The target is the polyhydroxyalkanoic acid system protein from Sphingomonadales, or possibly one domain of it: MAQPIRFDIPHRLGRAEARRRMDGGLDDLDRAMPFASRIDKTWQEDRLVVEVTAMGQVTTAHLDVGDDHVHVALALPGLLGMFGEKIAGFFRKRTTELLEDKSKR

The starting binder is a nanobody: QVQLVESGGGSVQAGGSLRLSCAASGNLSNIRFLGWFRQAPGKEREGVAALELSDGTTYYADSVKGRFTVSLDNAKNTVYLQMNSLKPEDTALYYCAAIRKIYDRFVGGNMTIIYWGQGTQVTVSA

Predicted structure:
């Protein structure tokens, strides 16, 4: 099994605002992951759990919203390992964009 | 329907090269990826290399990066896997796969359909 991919996305919004943006902002995941057949999002306290079904496998991503960062953890099965850099890059880019909303400056 | 026929497998000594071919036929208009997967005895099937048809982007497993190259001949609807610097751990049954993503309006969501070839054996001896 591959090691989980983990990284942090910094922000200066505070937990409540960051969570609000994350709640509304990942609706385009199925377009960014064209191999996915189903994408489910569920909150568990301040953790956004994203379950991706692709190629008959369920992969889980955790996005833990903190006061000054979001911690991302991805567990990819072997069938999807070749896409790991693309998937991690998508989460990094999209989460960064959501947390940098310039309309709040 | 999509049909996939692999060829080019065989036995080779470590350090050698092989080129796998996969001819695709049928309705290919909604295929998003063509790629190669492999399964060694007693292991789970894993992704090796894939090509995204919309823009030609290629993807590789870390274990094959720099050694394997995936490519497409559009005129023949054939995807290739050039395997160089082969190692005994590359020994596996190699499958061509085509990945289709369609919207099913009756369930209100996207579906992924995977078409698998029959597989071609690659054996790399020390």
């Amino acid at each position: 099994m591959a090691q989980p991919i983990r990284f942090d996305i910094p922000h200066r919004l505070g937990r409540a605002e960051a969570r609000r943006r994350m709640d509304g902002g990942l609706d385009d995941l199925d377009r960014a992951m064209p191999f996915a057949s189903r994408i489910d999002k569920t909150w568990q306290e301040d953790r956004l759990v994203v379950e991706v079904t692709a190629m008959g496998q369920v992969t889980t991503a955790h996005l833990d919203v903190g006061d000054d960062h979001v911690h991302v953890a991805l567990a990819l099965p072997g069938l999807l390992g070749m896409f790991g850099e693309k998937i991690a890059g998508f989460f990094r880019k999209r989460t960064t964009e959501l947390l940098e909303d310039k309309s709040k400056r | 329907q999509v049909q996939l026929v692999e060829s080019g497998g065989g036995s080779v000594q470590a350090g050698g090269s092989l080129r796998l071919s996969c001819a695709a036929s049928g309705n290919l208009s909604n295929i998003r990826f063509l790629g190669w997967f492999r399964q060694a005895p007693g292991k789970e099937r894993e992704g090796v290399a894939a090509l995204e048809l919309s823009d030609g982007t290629t993807y590789y497993a870390d274990s094959v990066k720099g050694r394997f190259t995936v490519s497409l001949d559009n005129a023949k609807n054939t995807v290739y896997l050039q395997m160089n610097s082969l190692k005994p751990e590359d020994t596996a049954l190699y499958y061509c796969a085509a990945i289709r993503k369609i919207y099913d309006r009756f369930v209100g969501g996207n579906m992924t359909i995977i078409y698998w070839g029959q597989g071609t054996q690659v054996t790399v001896s020390a």

Residues are numbered sequentially along each chain, without an antibody numbering scheme. The site on the target includes loop residues P34 to A36, M55, G56, G78 and L79, strand residues S37, R38 and A54, and a helix bearing M82, F83, E85 and K86. The nanobody meets it with its three binding loops (CDR1 to CDR3) and part of its framework.

All structures and outcomes here come from a structural model and are plausible but untested predictions. Each trial makes one mutation in the template, the best design so far, and is compared with it.

Trial 1. What happens on changing N to F at position 110? In CDR3, N110 only grazes the target's D30 and S37.

Prediction: Binding is expected to improve, and this design becomes the template. F110 rests against target S37, while the binder's E52 gains packing against target P34 and its K101 loses it. The broad ring probably offers more contact surface than the small amide.

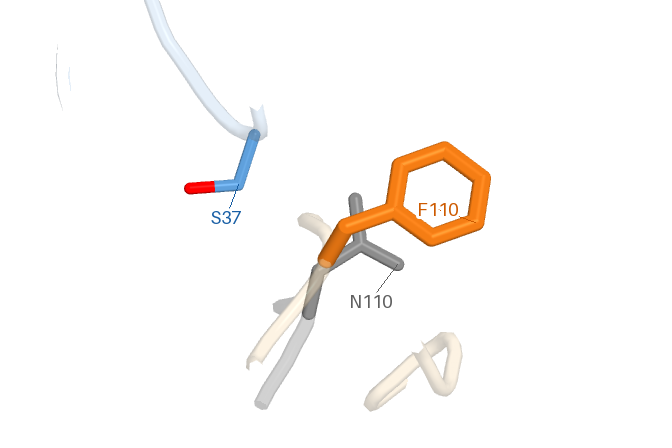
N to F at position 110 near target S37, with the old binder laid onto the new pose, the old side chain in gray, the new one in orange and the target in blue. These views use one predicted model apiece and draw its polar contacts as dashes; only those that persist from model to model count as bonds in the text.

Trial 2. How does I to Y at position 99 fare? This CDR3 isoleucine lies against the target's M55.

Prediction: Predicted binding is unchanged, so I99 stays. Y99 keeps the M55 contact, touches target F35 and hydrogen-bonds to its backbone. However, binder K101 loses its hydrogen bond to the backbone of target P34, which may offset the gain.

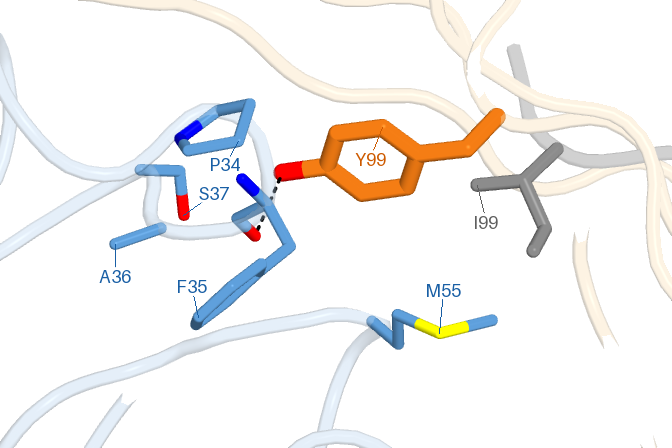
I to Y at position 99, with target P34 to S37 and M55.

Trial 3. What follows from F to K at position 110? The template's ring sits against target S37.

Prediction: The mutation is expected to hurt and is dropped. The model cannot place this variant reliably, so its contacts are unknown. A flexible, charged chain may be a poor substitute for the ring's flat surface.

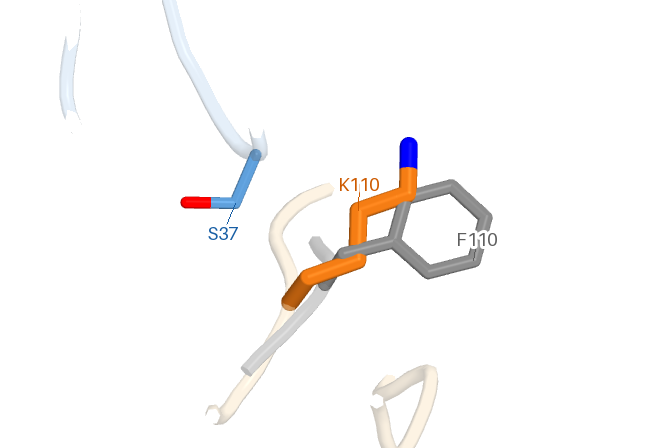
F to K at position 110 near target S37, overlaid on the template's pose.

Trial 4. What about I to V at position 102? This CDR3 residue has no consistent contact with the target.

Prediction: No real change in binding is expected, and I102 is retained. V102 also stays clear of the target, which probably explains the tolerance. Binder R32 and K101 settle against target P34, and K101 trades a hydrogen bond to the P34 backbone for one to that of target M33.

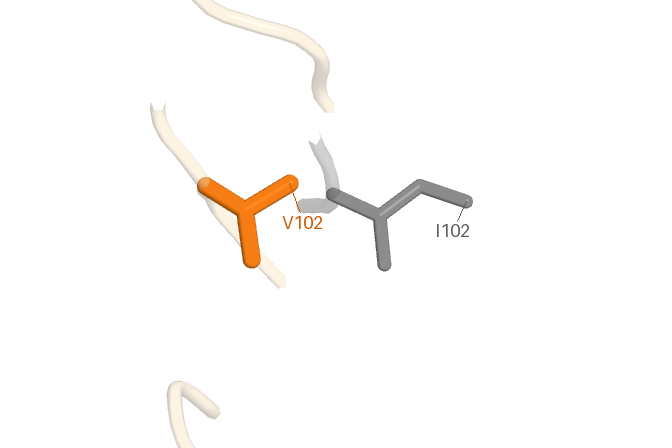
I to V at position 102, with no target residue close enough to be drawn.

Trial 5. What is the effect of F to T at position 110, where the ring touches target S37?

Prediction: Threonine is predicted to impair binding, so F110 remains. No dependable pose emerges. The short, polar side chain probably covers too little of the target strand.

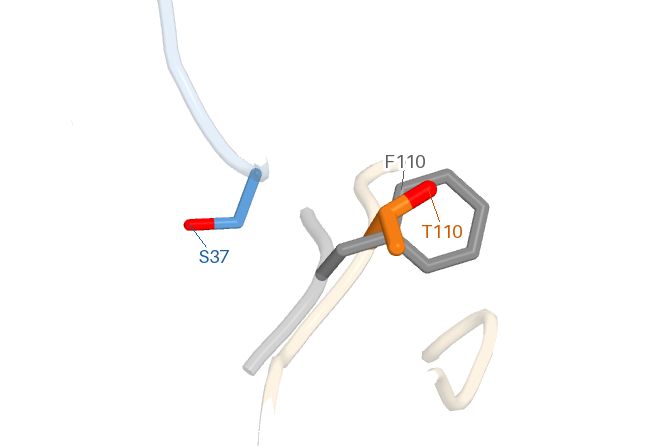
F to T at position 110, with target S37.

Trial 6. What does K to A at position 101 do? In CDR3, K101 hydrogen-bonds to the backbone of target P34 and A36.

Prediction: Predicted binding stays about level, and the template keeps K101. A101 makes no lasting contact, binder F110 shifts from target S37 to P34, and binder E52 leaves P34. The lysine's hydrogen bonds seem dispensable, perhaps because water satisfies these groups about as well.

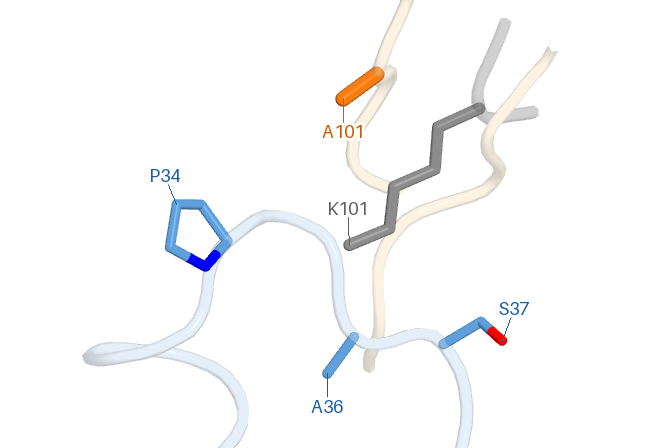
K to A at position 101, with target P34, A36 and S37.

Trial 7. How does the binder respond to F to L at position 110, the residue lying against target S37?

Prediction: Predicted binding is reduced, and the mutation is set aside. The variant's position on the target is uncertain. Leucine is nonpolar too, but its smaller surface may be insufficient in this template.

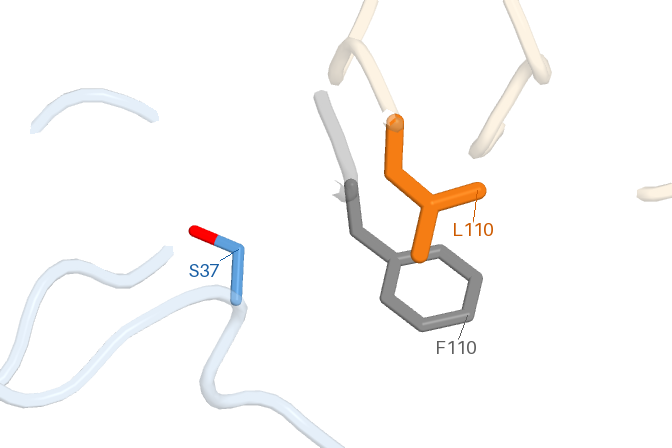
F to L at position 110 near target S37, overlaid on the template's pose.

Trial 8. What comes of T to E at position 57? In CDR2, T57 makes no regular contact with the target.

Prediction: The mutation is expected to help and joins the template. E57 forms a salt bridge with K86 on the target helix. The longer, negative side chain likely reaches a positive charge that threonine leaves unused.

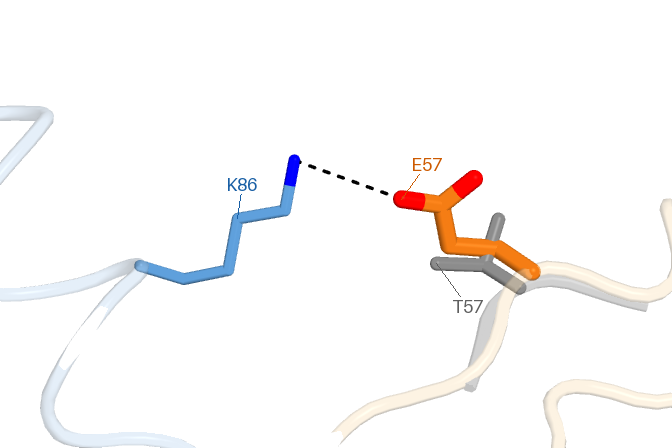
T to E at position 57, with target K86.

Trial 9. What happens with F to S at position 110, where the ring still meets target S37?

Prediction: A large loss of binding is predicted, and F110 stays. The model finds no trustworthy arrangement for the complex. Serine is the smallest residue tried here, which fits the idea that this position benefits from bulk.

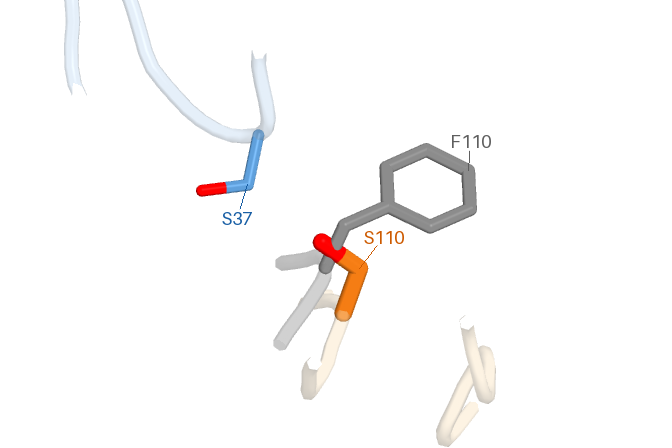
F to S at position 110 near target S37, overlaid on the template's pose.

Trial 10. How does Y to L at position 59 turn out? This CDR2 tyrosine lies across the target's M82, F83 and K86.

Prediction: Leucine is expected to hurt and is not kept. L59 touches F83 and K86 but loses M82, probably because it spans less of the helix. Binder E52 gains a salt bridge to target K86, and binder K101 gains hydrogen bonds to the backbone of target D30 and M33, apparently without compensating.

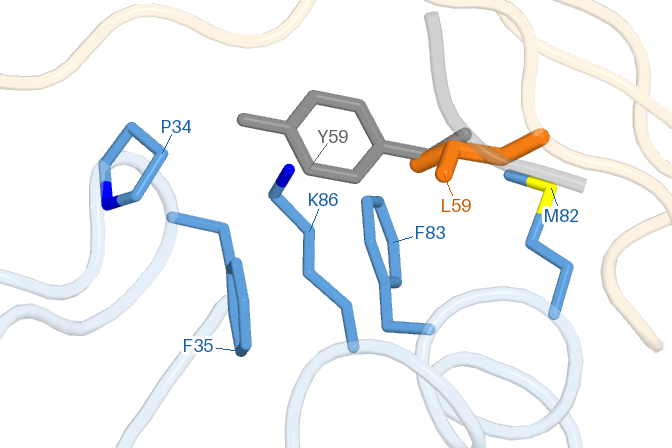
Y to L at position 59, with target P34, F35, M82, F83 and K86.

Trial 11. What about A to L at position 50? In CDR2, the methyl group of A50 touches target M82.

Prediction: Predicted binding falls sharply, so A50 is retained. The variant has no reliable pose. Although leucine suits nonpolar surroundings, there is probably too little room for it against the target helix.

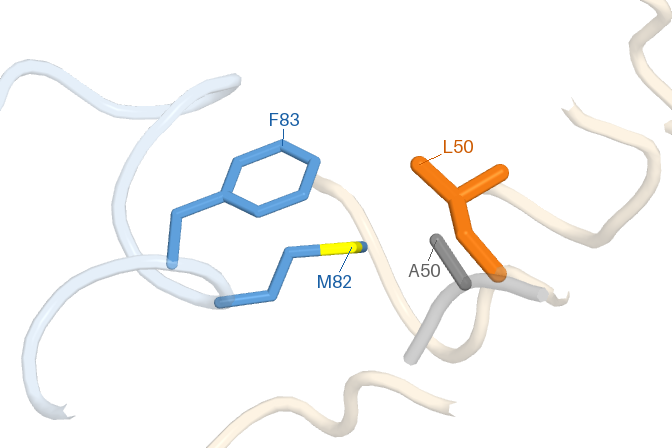
A to L at position 50, with target M82 and F83.

Trial 12. What is the effect of F to H at position 33? This CDR1 ring contacts the target's P34, F35 and F83.

Prediction: Histidine is predicted to impair binding severely and is discarded. H33 keeps F35 and F83 but loses P34, where binder K101 also replaces binder E52. A smaller, more polar ring is probably costly to bury in this hydrophobic patch.

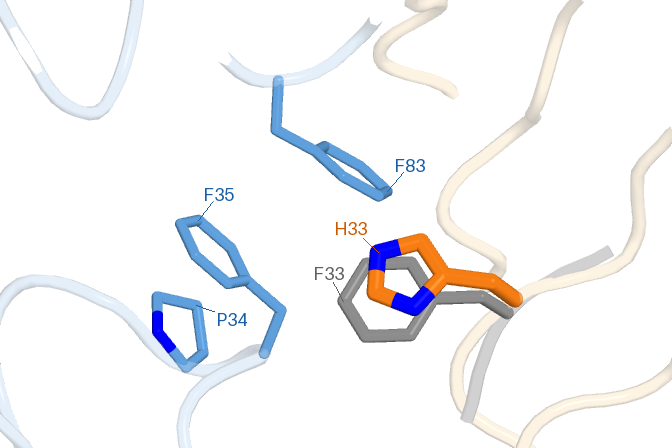
F to H at position 33, with target P34, F35 and F83.

Trial 13. What follows from T to E at position 112? In the template, this CDR3 threonine leans on target M55.

Prediction: Predicted binding is improved, and E112 is carried forward. It lies against target S37 and A54 and hydrogen-bonds to the M55 backbone, so its reach and ability to accept a hydrogen bond may explain the gain. In the framework, G47 gains a backbone hydrogen bond with target L79, and W116 meets M55. Binder F33 loses touch with target F83, and binder A50 with target M82.

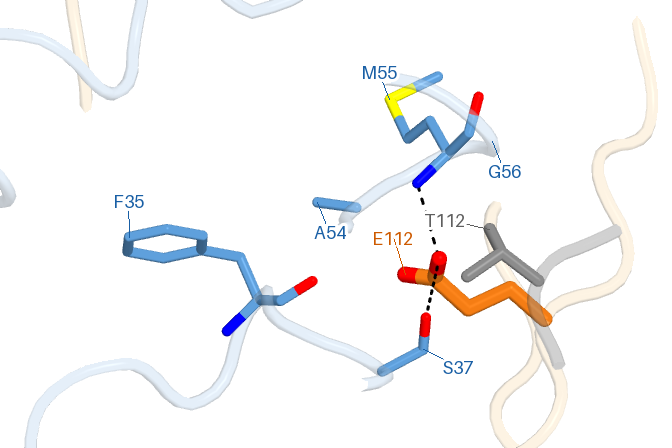
T to E at position 112, with target F35, S37, A54, M55 and G56.

Trial 14. What does Y to W at position 59 do? The tyrosine now contacts target F35, M82, F83 and K86.

Prediction: Tryptophan is expected to hurt badly, and Y59 stays. W59 keeps the helix contacts but loses F35. Binder A50 regains target M82, but binder Y60 loses its backbone hydrogen bond with M82, and binder E52 leaves target P34. Together with the leucine result, this suggests that tyrosine's particular size and shape matter.

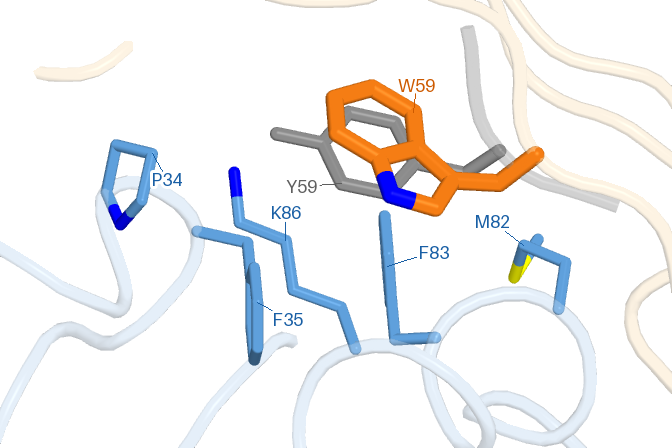
Y to W at position 59, with target P34, F35, M82, F83 and K86.

Trial 15. How does F to L at position 110 fare in the present template? F110 still rests against target S37.

Prediction: This time predicted binding is essentially unchanged, and F110 is kept. L110 preserves the S37 contact. E57 and E112, both added since trial 7, may steady the complex enough to tolerate a smaller nonpolar residue, though neither can be singled out.

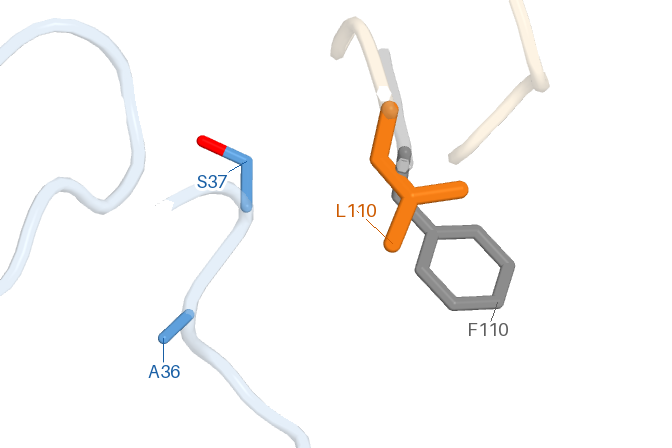
F to L at position 110, with target A36 and S37.

Trial 16. What happens on changing E to N at position 52? In CDR2, E52 sits against target P34.

Prediction: Asparagine is predicted to improve binding and enters the template. N52 only brushes P34, while binder A50 gains contact with target M82 and F83. Removing a charge beside the nonpolar patch may let the surfaces settle together, but N52's own contacts do not explain the gain.

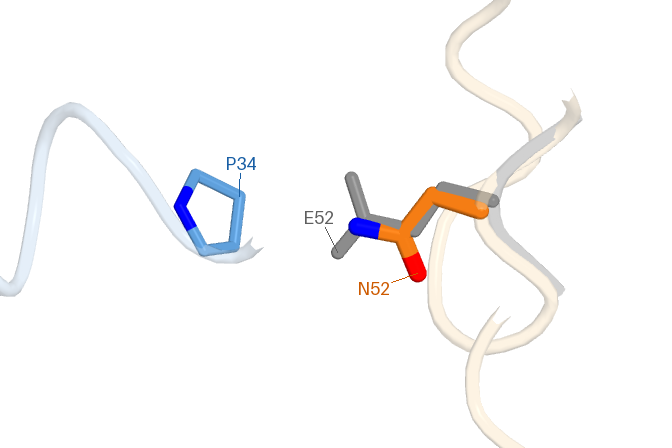
E to N at position 52, with target P34.

The best design overall combines N to F at position 110, T to E at position 57, T to E at position 112 and E to N at position 52. Its modelled interface is confident, and it is predicted to bind far better than the starting nanobody.

Its sequence is: QVQLVESGGGSVQAGGSLRLSCAASGNLSNIRFLGWFRQAPGKEREGVAALNLSDGETYYADSVKGRFTVSLDNAKNTVYLQMNSLKPEDTALYYCAAIRKIYDRFVGGFMEIIYWGQGTQVTVSA

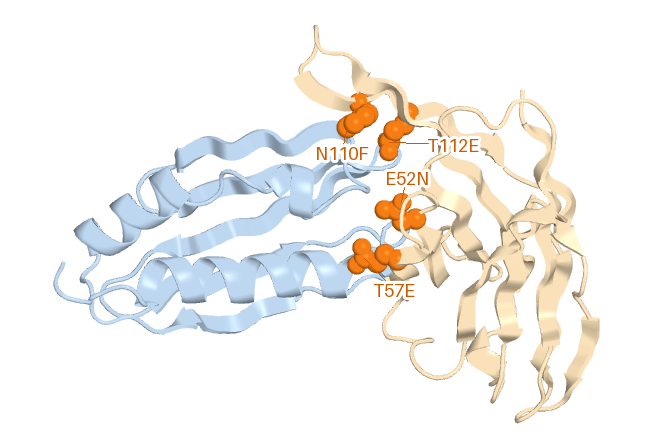
The whole final complex, with the target in pale blue, the binder in pale orange and the side chains that differ from the start as orange spheres.

Against this target, the predictions favor a closely fitted hydrophobic core. The binder's F33 covers target P34 and F35, its small A50 fits against M82 and F83, and its Y59 spans F35 and the helix. Binder F37, I99, I114 and W116 gather around target M55, while binder G47 and Y60 form backbone hydrogen bonds with the target, though of these only I99 was varied.

Around that core, the predictions favor glutamate at binder position 57 to pair with target K86, alongside the existing salt bridge from binder K65 to target E85. They also favor glutamate at 112 to reach the target's M55 backbone, neutral asparagine at 52, and a bulky nonpolar residue at 110 against target S37, most reliably phenylalanine.

The changes they disfavor are a polar ring at binder position 33, extra bulk at 50, leucine or tryptophan at 59, and small polar residues or lysine at 110. Positions 99, 101 and 102 tolerate the mutations tried, with no predicted benefit.